Our target is an HDIG domain-containing protein from Actinomycetota, and the sequence here may be just one domain of it. The binder is a small protein of 75 residues, built around two helices. Everything that follows, the structures as much as the effects on binding, comes from computation rather than measurement, and any of it could be mistaken.

The target's sequence: MPGTWGHLARRYREGVFSTPLGTAEWNWVESLLTDPERVAFREQLTADQRHGYQAARAAEAILGSDRTGVRAALLHDIGKRHARLGLVGRALVSAAIRLKVPLWRRARTYRDHGRIGSEELAGWGAEALVVEFARNHHDVRPPSIEEAVWEALCETDKPH

The binder we start from: SDDDERRRLEDEIDRAIEEFDDTFEEFPRFLRRVKRGGRSGSRSRREFDRLLRRLSRLFDRIIRLLRRYIRLHRR

Predicted complex (target, then binder):
Amino acid sequence: MPGTWGHLARRYREGVFSTPLGTAEWNWVESLLTDPERVAFREQLTADQRHGYQAARAAEAILGSDRTGVRAALLHDIGKRHARLGLVGRALVSAAIRLKVPLWRRARTYRDHGRIGSEELAGWGAEALVVEFARNHHDVRPPSIEEAVWEALCETDKPH
Amino acid sequence: SDDDERRRLEDEIDRAIEEFDDTFEEFPRFLRRVKRGGRSGSRSRREFDRLLRRLSRLFDRIIRLLRRYIRLHRR
């Protein structure tokens, strides 16, 4: 498929050109997080930190000052850090999932990052919305989340 | 056991992909150095060729490991 190299090039540019969060951006992020959440957020790749920040700002714009919705957007992808995959590794895993290739250990971790992150967040006492959005953000809306809130959070997770 | 063989192969796949990711991330750093310090194009060309050859070998290894992993699953 001629688009495969285009996808890799796009992911490469996104990873390479992701800007580390500046001081003001870090201050804002950390004001929303507990100590274990801060550790997890900092362990992410720079691109993932930037994505989480941007999703959280979009959630703030849509949902207002609802701290819980902003935190849900900020934290939904922290499980990805456990897969320890760079740009090409993630592309290979995505292809394997699409082609239904049996998944090896880190590929299963990447596939399951929503569940893994949600279990960590729950163990740290995060709000139900934060836990449930992390768990389900690639699936159908769980009954526990109001439709308007769910749609807003899913909108913040869309690529741009 | 079969589980042990599967786990060993998974470790090999994970390591090969990690090595590929690490080598691939050297490209932007390398390109910045070449752009900044380029007194000799042939040294830069030789380093670039080494990186490409390493990526090619790692990719071939990853594909061979994945093919073996698929066969091990017997489906």

The site on the target combines helix surface with a loop. It has a greasy side, with Leu87, Val88 and Leu92, and Tyr12 at its edge. It has a basic side, with Arg105, Arg106 and Arg108. Between them runs the loop from Val101 to Trp104, with the large ring of Trp104 exposed.

The binder's first helix meets the arginines with acids: Glu10, Asp11, Asp14 and Glu18. On the same helix, Ile13 and Ile17 pack against the target's Trp104, Phe20 and Phe24 cover Val88, and Asp21 hydrogen-bonds to the backbone of Gly86, Val88 and Gly89. The second helix brings Leu66, Tyr69, Ile70 and His73 to the loop. This design is our first parent, and each edit is judged against the parent of the moment.

## Step 1: Leu66 to Trp

Leu66 to Trp is worth a look, because it is predicted to impair binding to the target, and by a large margin. In the parent, Leu66 on the second helix packs on the target's Trp104. The new tryptophan still does, and also reaches Ala96 and Val101. More contact, then, but a worse prediction. Perhaps the bulkier ring is hard to fit beside Trp104. The parent stays.

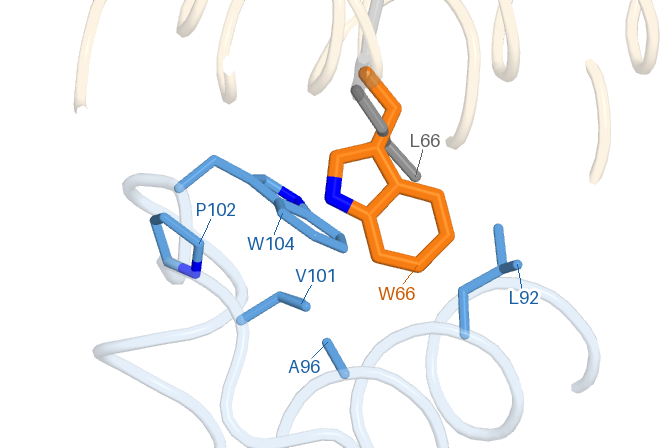
Leu66 to Trp in the binder, old side chain gray and new one orange, with the target's Leu92, Ala96, Val101, Pro102 and Trp104 in blue. Only one of the repeated predictions is pictured each time, with dashes for its possible hydrogen bonds; the discussion ignores those that don't recur across predictions.

## Step 2: Ile17 to Met, with Phe20 to Ile

Effect on affinity, Ile17 to Met together with Phe20 to Ile: none expected. Ile17 packs on the target's Leu92 and Trp104; Met17 keeps both and adds Gly89. Phe20 packs on Val88, while Ile20 turns to Leu92 instead. The likely reason for the tie is that one greasy side chain replaces another on a greasy surface. The edits aren't carried forward.

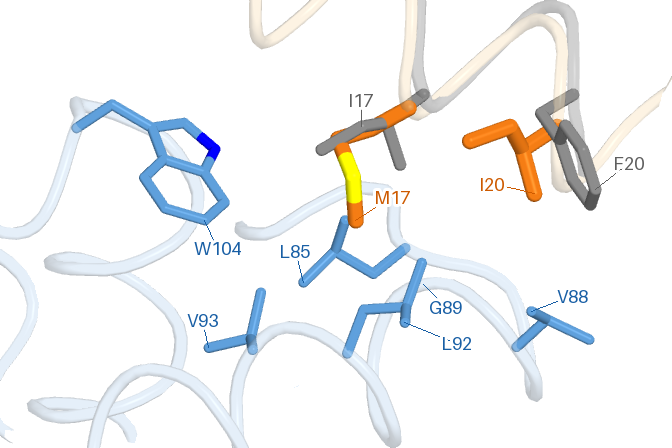
Ile17 to Met and Phe20 to Ile in the binder, near the target's Leu85, Val88, Gly89, Leu92, Val93 and Trp104.

## Step 3: Glu10 to Tyr, with Ile13 to Tyr

The variant with Glu10 to Tyr and Ile13 to Tyr binds the target much worse, probably. In the parent, Glu10 forms salt bridges with the target's Arg105 and Arg108 and packs on Trp104, which Ile13 also touches. For the double variant, the model can't settle on a binding mode, so there are no new contacts to read. Tyrosine has no negative charge to offer those arginines, which may be part of the cost, but the two edits can't be separated. The parent stays.

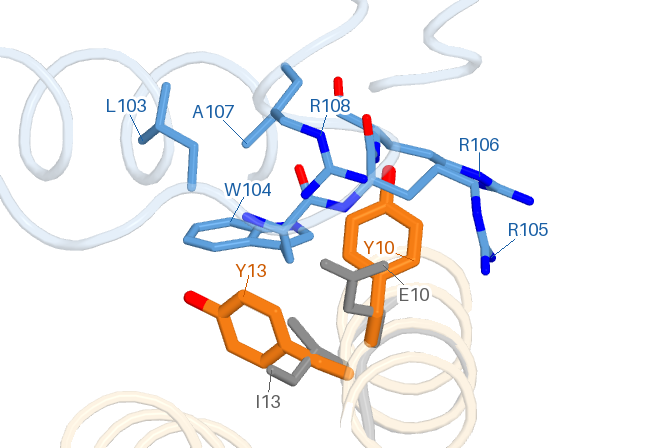
Glu10 to Tyr and Ile13 to Tyr in the binder, laid onto the earlier design's pose, near the target's Leu103, Trp104, Arg105, Arg106, Ala107 and Arg108.

## Step 4: Ser56 to Ala

With Ser56 to Ala, the affinity of the binder for the target is predicted to stay where it was. Ser56 sits on the second helix and makes no lasting contact with the target, and neither does the alanine. A small side chain gives way to another small one, away from the interface, so a tie is no surprise. The parent keeps its serine.

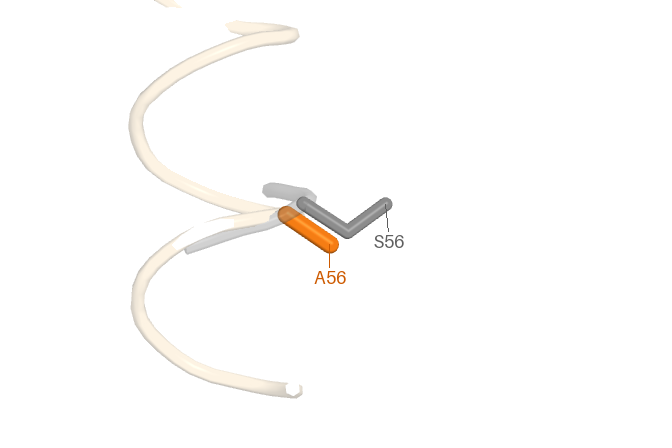
Ser56 to Ala in the binder, with no target residue close enough to be drawn.

## Step 5: Ile17 to Val, with Glu25 to Pro

A trimmed side chain and a new proline, Ile17 to Val and Glu25 to Pro in the binder: predicted to leave binding to the target as is. Val17 makes only light contact with the target's Leu85, Gly89 and Leu92, where Ile17 packs firmly on Leu92 and Trp104. At 25, a faint touch on Gly86 becomes a faint touch on Tyr12. Elsewhere, the binder's Ile70 gains packing on Pro102, which may offset the thinner contact at 17. The parent stays as it is.

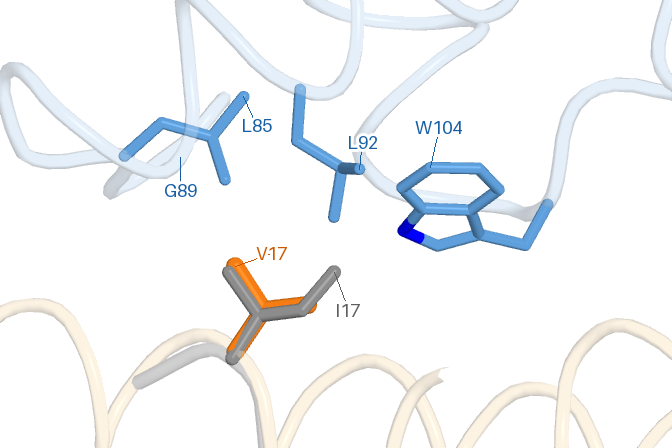
Ile17 to Val in the binder, near the target's Leu85, Gly89, Leu92 and Trp104.

## Step 6: Glu18 to Met, with Ile62 to Leu

Glu18 to Met, paired with Ile62 to Leu, is worth a look, because the pair is predicted to impair binding to the target severely. Glu18 holds the target's Arg106 in a salt bridge; Met18 has no steady partner. Leu62 packs on Leu92 more firmly than Ile62 does, yet Asp14 loses its hydrogen bond to Trp104. Methionine can offer Arg106 neither charge nor a hydrogen bond, which may explain some of the loss, though the pairing leaves that open. Neither edit is kept.

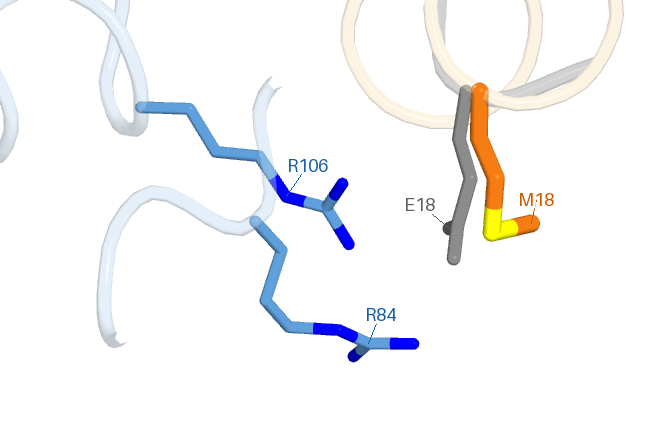
Glu18 to Met in the binder, near the target's Arg84 and Arg106.

## Step 7: Arg7 to Met, with Glu18 to Asp

Effect on affinity, Arg7 to Met together with Glu18 to Asp: detrimental, and strongly so, in the prediction. Asp18 keeps the salt bridge with the target's Arg106. Arg7 only grazes Arg105, and Met7 has no steady contact at all. The clearest change is at a residue nobody touched: the binder's Asp14 loses its salt bridge with Arg105. That lost charge pairing may matter, but it hardly accounts for so large a drop. The parent stays.

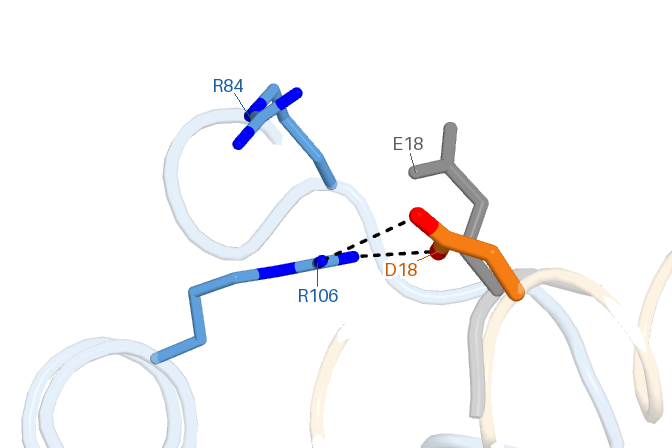
Glu18 to Asp in the binder, near the target's Arg84 and Arg106.

## Step 8: Arg7 to Trp, with Asp21 to Tyr

The variant with Arg7 to Trp and Asp21 to Tyr binds the target far worse, probably. Asp21 is the parent's link to the target's backbone, hydrogen-bonding at Gly86, Val88 and Gly89. With both edits in place, no binding mode is predicted with confidence. Tyrosine is much larger than aspartate and carries no charge, so it may not fill the same role; the tryptophan at 7 could be at fault too. The parent stays.

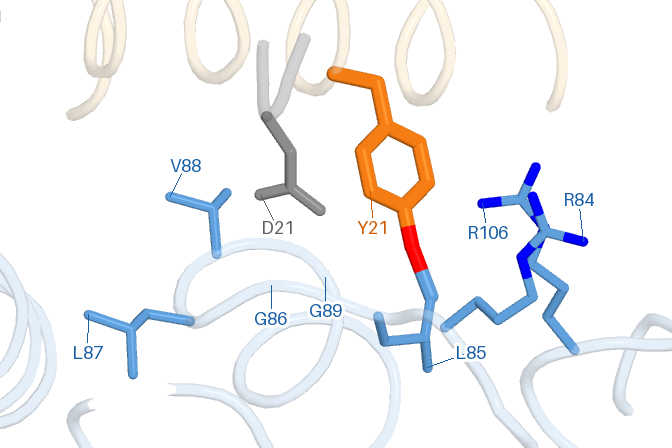
Asp21 to Tyr in the binder, near the target's Arg84, Leu85, Gly86, Leu87, Val88, Gly89 and Arg106.

## Step 9: His73 to Tyr

With His73 to Tyr, the predicted affinity of the binder for the target holds steady. His73, on the second helix, packs on the target's Pro102, and Tyr73 does the same. Both side chains are aromatic rings, and either seems able to cover a proline. The parent keeps its histidine.

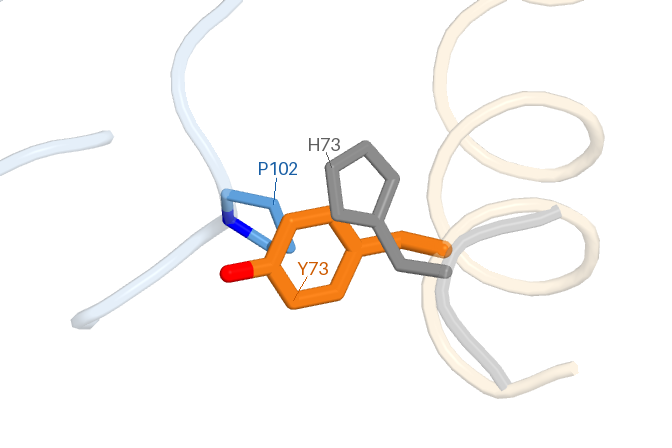
His73 to Tyr in the binder, near the target's Pro102.

## Step 10: Leu66 to Ile, with Tyr69 to His

Two edits facing the loop, Leu66 to Ile and Tyr69 to His in the binder: predicted to strengthen binding to the target. Ile66 packs on Trp104, just as Leu66 does. Tyr69 packs on Pro102, Leu103 and Trp104 and hydrogen-bonds to the backbone of Leu103; His69 packs on Pro102 alone but hydrogen-bonds to the backbone of both Pro102 and Leu103. On the first helix, Glu10 trades its salt bridge with Arg105 for a hydrogen bond to that residue's backbone, and Asp14 gains one to the backbone of Arg106. The added polar contacts may be what helps, though the credit belongs to the pair. Both edits go into the new parent.

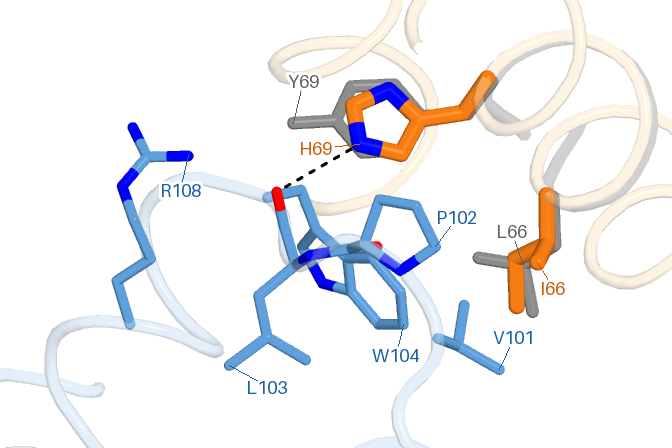
Leu66 to Ile and Tyr69 to His in the binder, near the target's Val101, Pro102, Leu103, Trp104 and Arg108.

## Step 11: Glu10 to Gln, with Phe24 to Tyr

Glu10 to Gln, paired with Phe24 to Tyr, is worth a look, because the pair is predicted to impair binding to the target badly. In the parent, Glu10 pairs with the target's Arg108, and Phe24 packs on Tyr12 and Val88. The double variant gets no trustworthy pose. Glutamine is close to glutamate in size but lacks its charge, so a lost salt bridge may contribute; the tyrosine can't be ruled out. The parent stays.

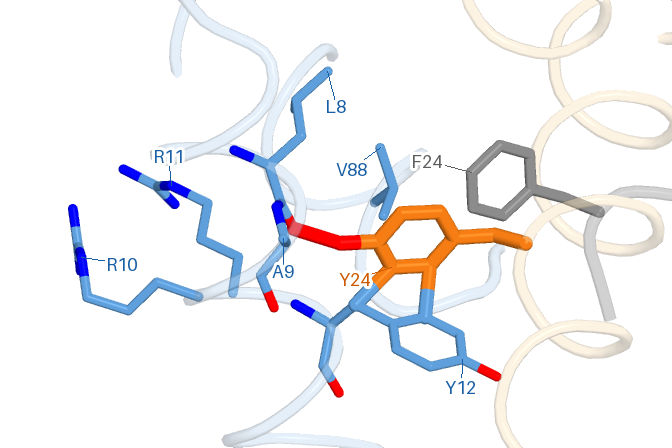
Phe24 to Tyr in the binder, near the target's Leu8, Ala9, Arg10, Arg11, Tyr12 and Val88.

## Step 12: Glu18 to Gln

Effect on affinity, Glu18 to Gln: none expected. The salt bridge between Glu18 and the target's Arg106 becomes a hydrogen bond from Gln18 to the same arginine. At this position, a polar contact without the charge seems to be enough. The parent keeps its glutamate.

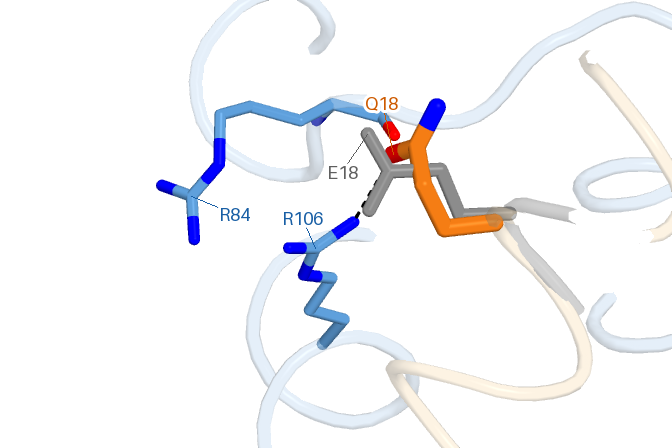
Glu18 to Gln in the binder, near the target's Arg84 and Arg106.

## Step 13: Phe24 to His

The Phe24 to His variant binds the target better, probably. His24 still packs on the target's Tyr12 and Val88, and it adds a hydrogen bond to Tyr12. The binder's Pro28 gives up its packing on Val16 in the process. Histidine is both aromatic and polar, so it can plausibly cover the greasy patch and also satisfy the tyrosine. This edit stands alone, so the predicted gain is its own, and it joins the parent.

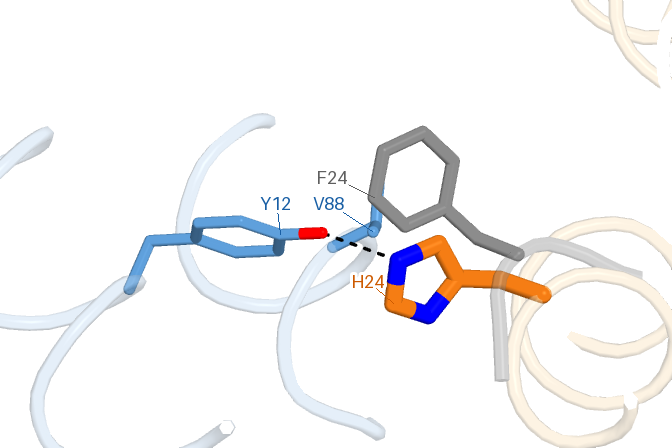
Phe24 to His in the binder, near the target's Tyr12 and Val88.

## Step 14: Asp14 to Trp, with Asp21 to Gln

With Asp14 to Trp and Asp21 to Gln, the affinity of the binder for the target falls steeply, by prediction. Asp14 is a busy residue in the parent, with a salt bridge to the target's Arg105, a hydrogen bond to Trp104, and both packing and a backbone hydrogen bond at Arg106. Asp21 holds the backbone from Gly86 to Gly89. The double variant has no reliable pose. Two negative charges disappear beside a basic surface, a likely cost, but one we can't divide between them. The parent stays.

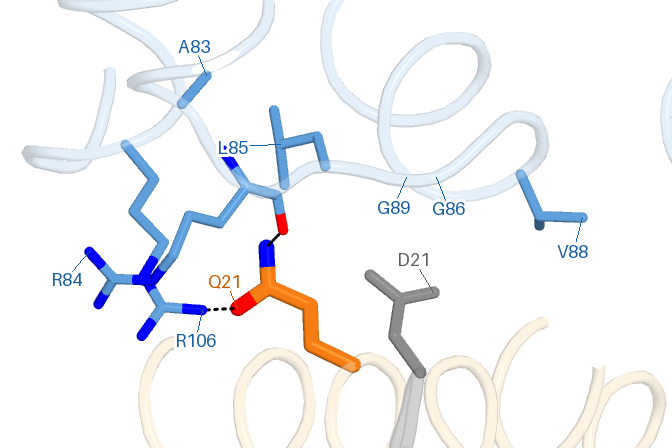
Asp21 to Gln in the binder, near the target's Ala83, Arg84, Leu85, Gly86, Val88, Gly89 and Arg106.

## Step 15: Phe20 to Leu, with Leu31 to Phe

A phenylalanine out and another in, Phe20 to Leu and Leu31 to Phe in the binder: predicted to strengthen binding to the target. Leu20 packs on the target's Val88, as Phe20 does, and residue 31 has no steady target contact before or after. The contacts, then, don't explain the gain, and we can't say which edit brings it. Both are carried forward.

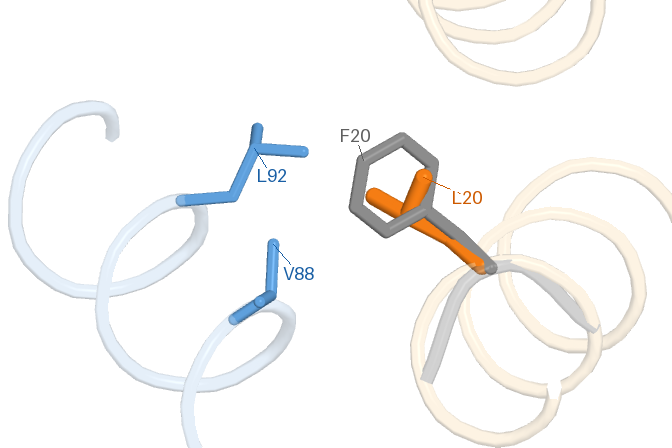
Phe20 to Leu in the binder, near the target's Val88 and Leu92.

## Step 16: Glu18 to Tyr, with Asp21 to Tyr

Glu18 to Tyr, paired with Asp21 to Tyr, is worth a look, because the pair is predicted to impair binding to the target heavily. The parent has Glu18 on the target's Arg106 and Asp21 on the backbone of Gly86, Val88 and Gly89. With two tyrosines, the model finds no dependable pose. Losing two acids for two bulky rings is a plausible cause, without showing which one matters more. The parent stays.

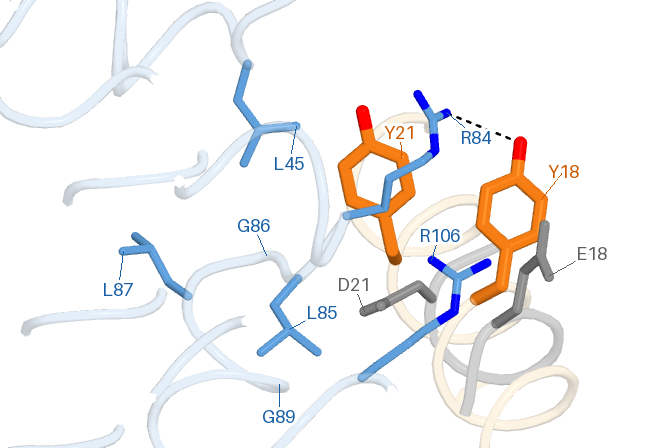
Glu18 to Tyr and Asp21 to Tyr in the binder, near the target's Leu45, Arg84, Leu85, Gly86, Leu87, Gly89 and Arg106.

## Step 17: Glu10 to Ala, with Ile13 to Glu

Effect on affinity, Glu10 to Ala together with Ile13 to Glu: detrimental, and by a wide margin, in the prediction. Glu10 gives the parent its salt bridge with the target's Arg108, and Ile13 packs on Trp104. Again, no pose can be trusted for the variant. Alanine can't replace the charge at 10, and glutamate is a poor match for the greasy contact at 13; either could be responsible. The parent stays.

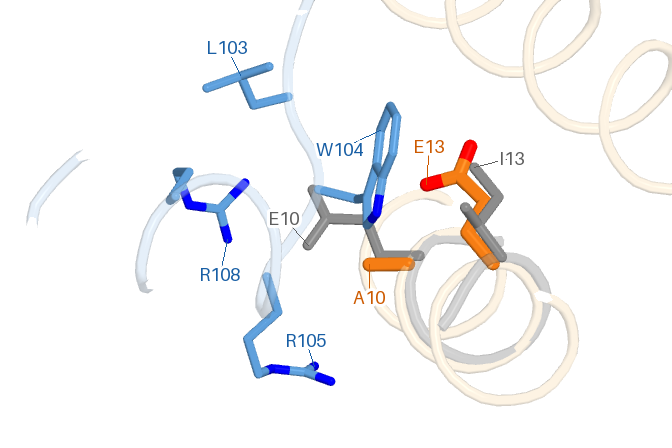
Glu10 to Ala and Ile13 to Glu in the binder, laid onto the earlier design's pose, near the target's Leu103, Trp104, Arg105 and Arg108.

## The design we end with

The best design is the parent from step 15. It carries Leu66 to Ile, Tyr69 to His, Phe24 to His, Phe20 to Leu and Leu31 to Phe, and is predicted to bind far better than the starting design.

Its sequence: SDDDERRRLEDEIDRAIEELDDTHEEFPRFFRRVKRGGRSGSRSRREFDRLLRRLSRLFDRIIRLIRRHIRLHRR

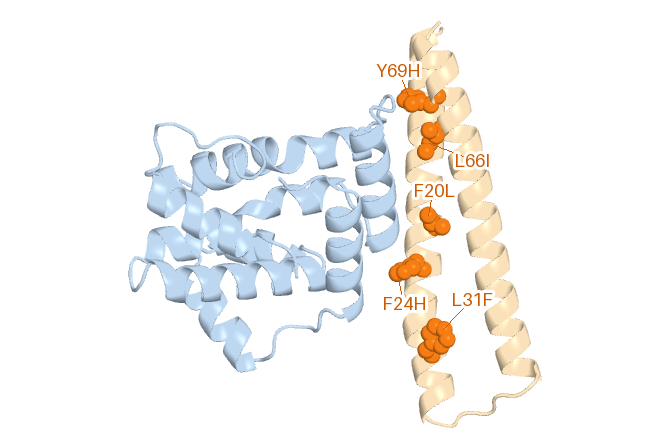
The whole final complex, target pale blue and binder pale orange, with the side chains that differ from the start shown as orange spheres.

## What this target wants from a binder

The predictions favor a first helix that sets acids against the target's arginines. Glu10 and Asp14 carry much of that work, and Asp21 holds the backbone from Gly86 to Gly89. Every replacement tried at these three fares far worse, though always alongside another edit, so the case for each is strong but not isolated. Position 18 needs a polar partner for Arg106, and glutamine does about as well as glutamate.

Between the acids, the predictions favor greasy side chains of moderate size. Ile13 belongs against Trp104, as far as paired edits can tell. Position 17 tolerates methionine or valine, and position 20 accepts leucine or isoleucine. At 24, histidine suits Tyr12 and Val88 together, and that gain is isolated.

On the second helix, position 66 wants a compact greasy residue against Trp104, not a tryptophan. Histidine at 69 looks good for the loop's backbone, though it is tested only with Ile66. At 73, either histidine or tyrosine covers Pro102.

What to avoid, on these predictions, is bulky aromatics in place of the acids, and the assumption that more contact means better binding.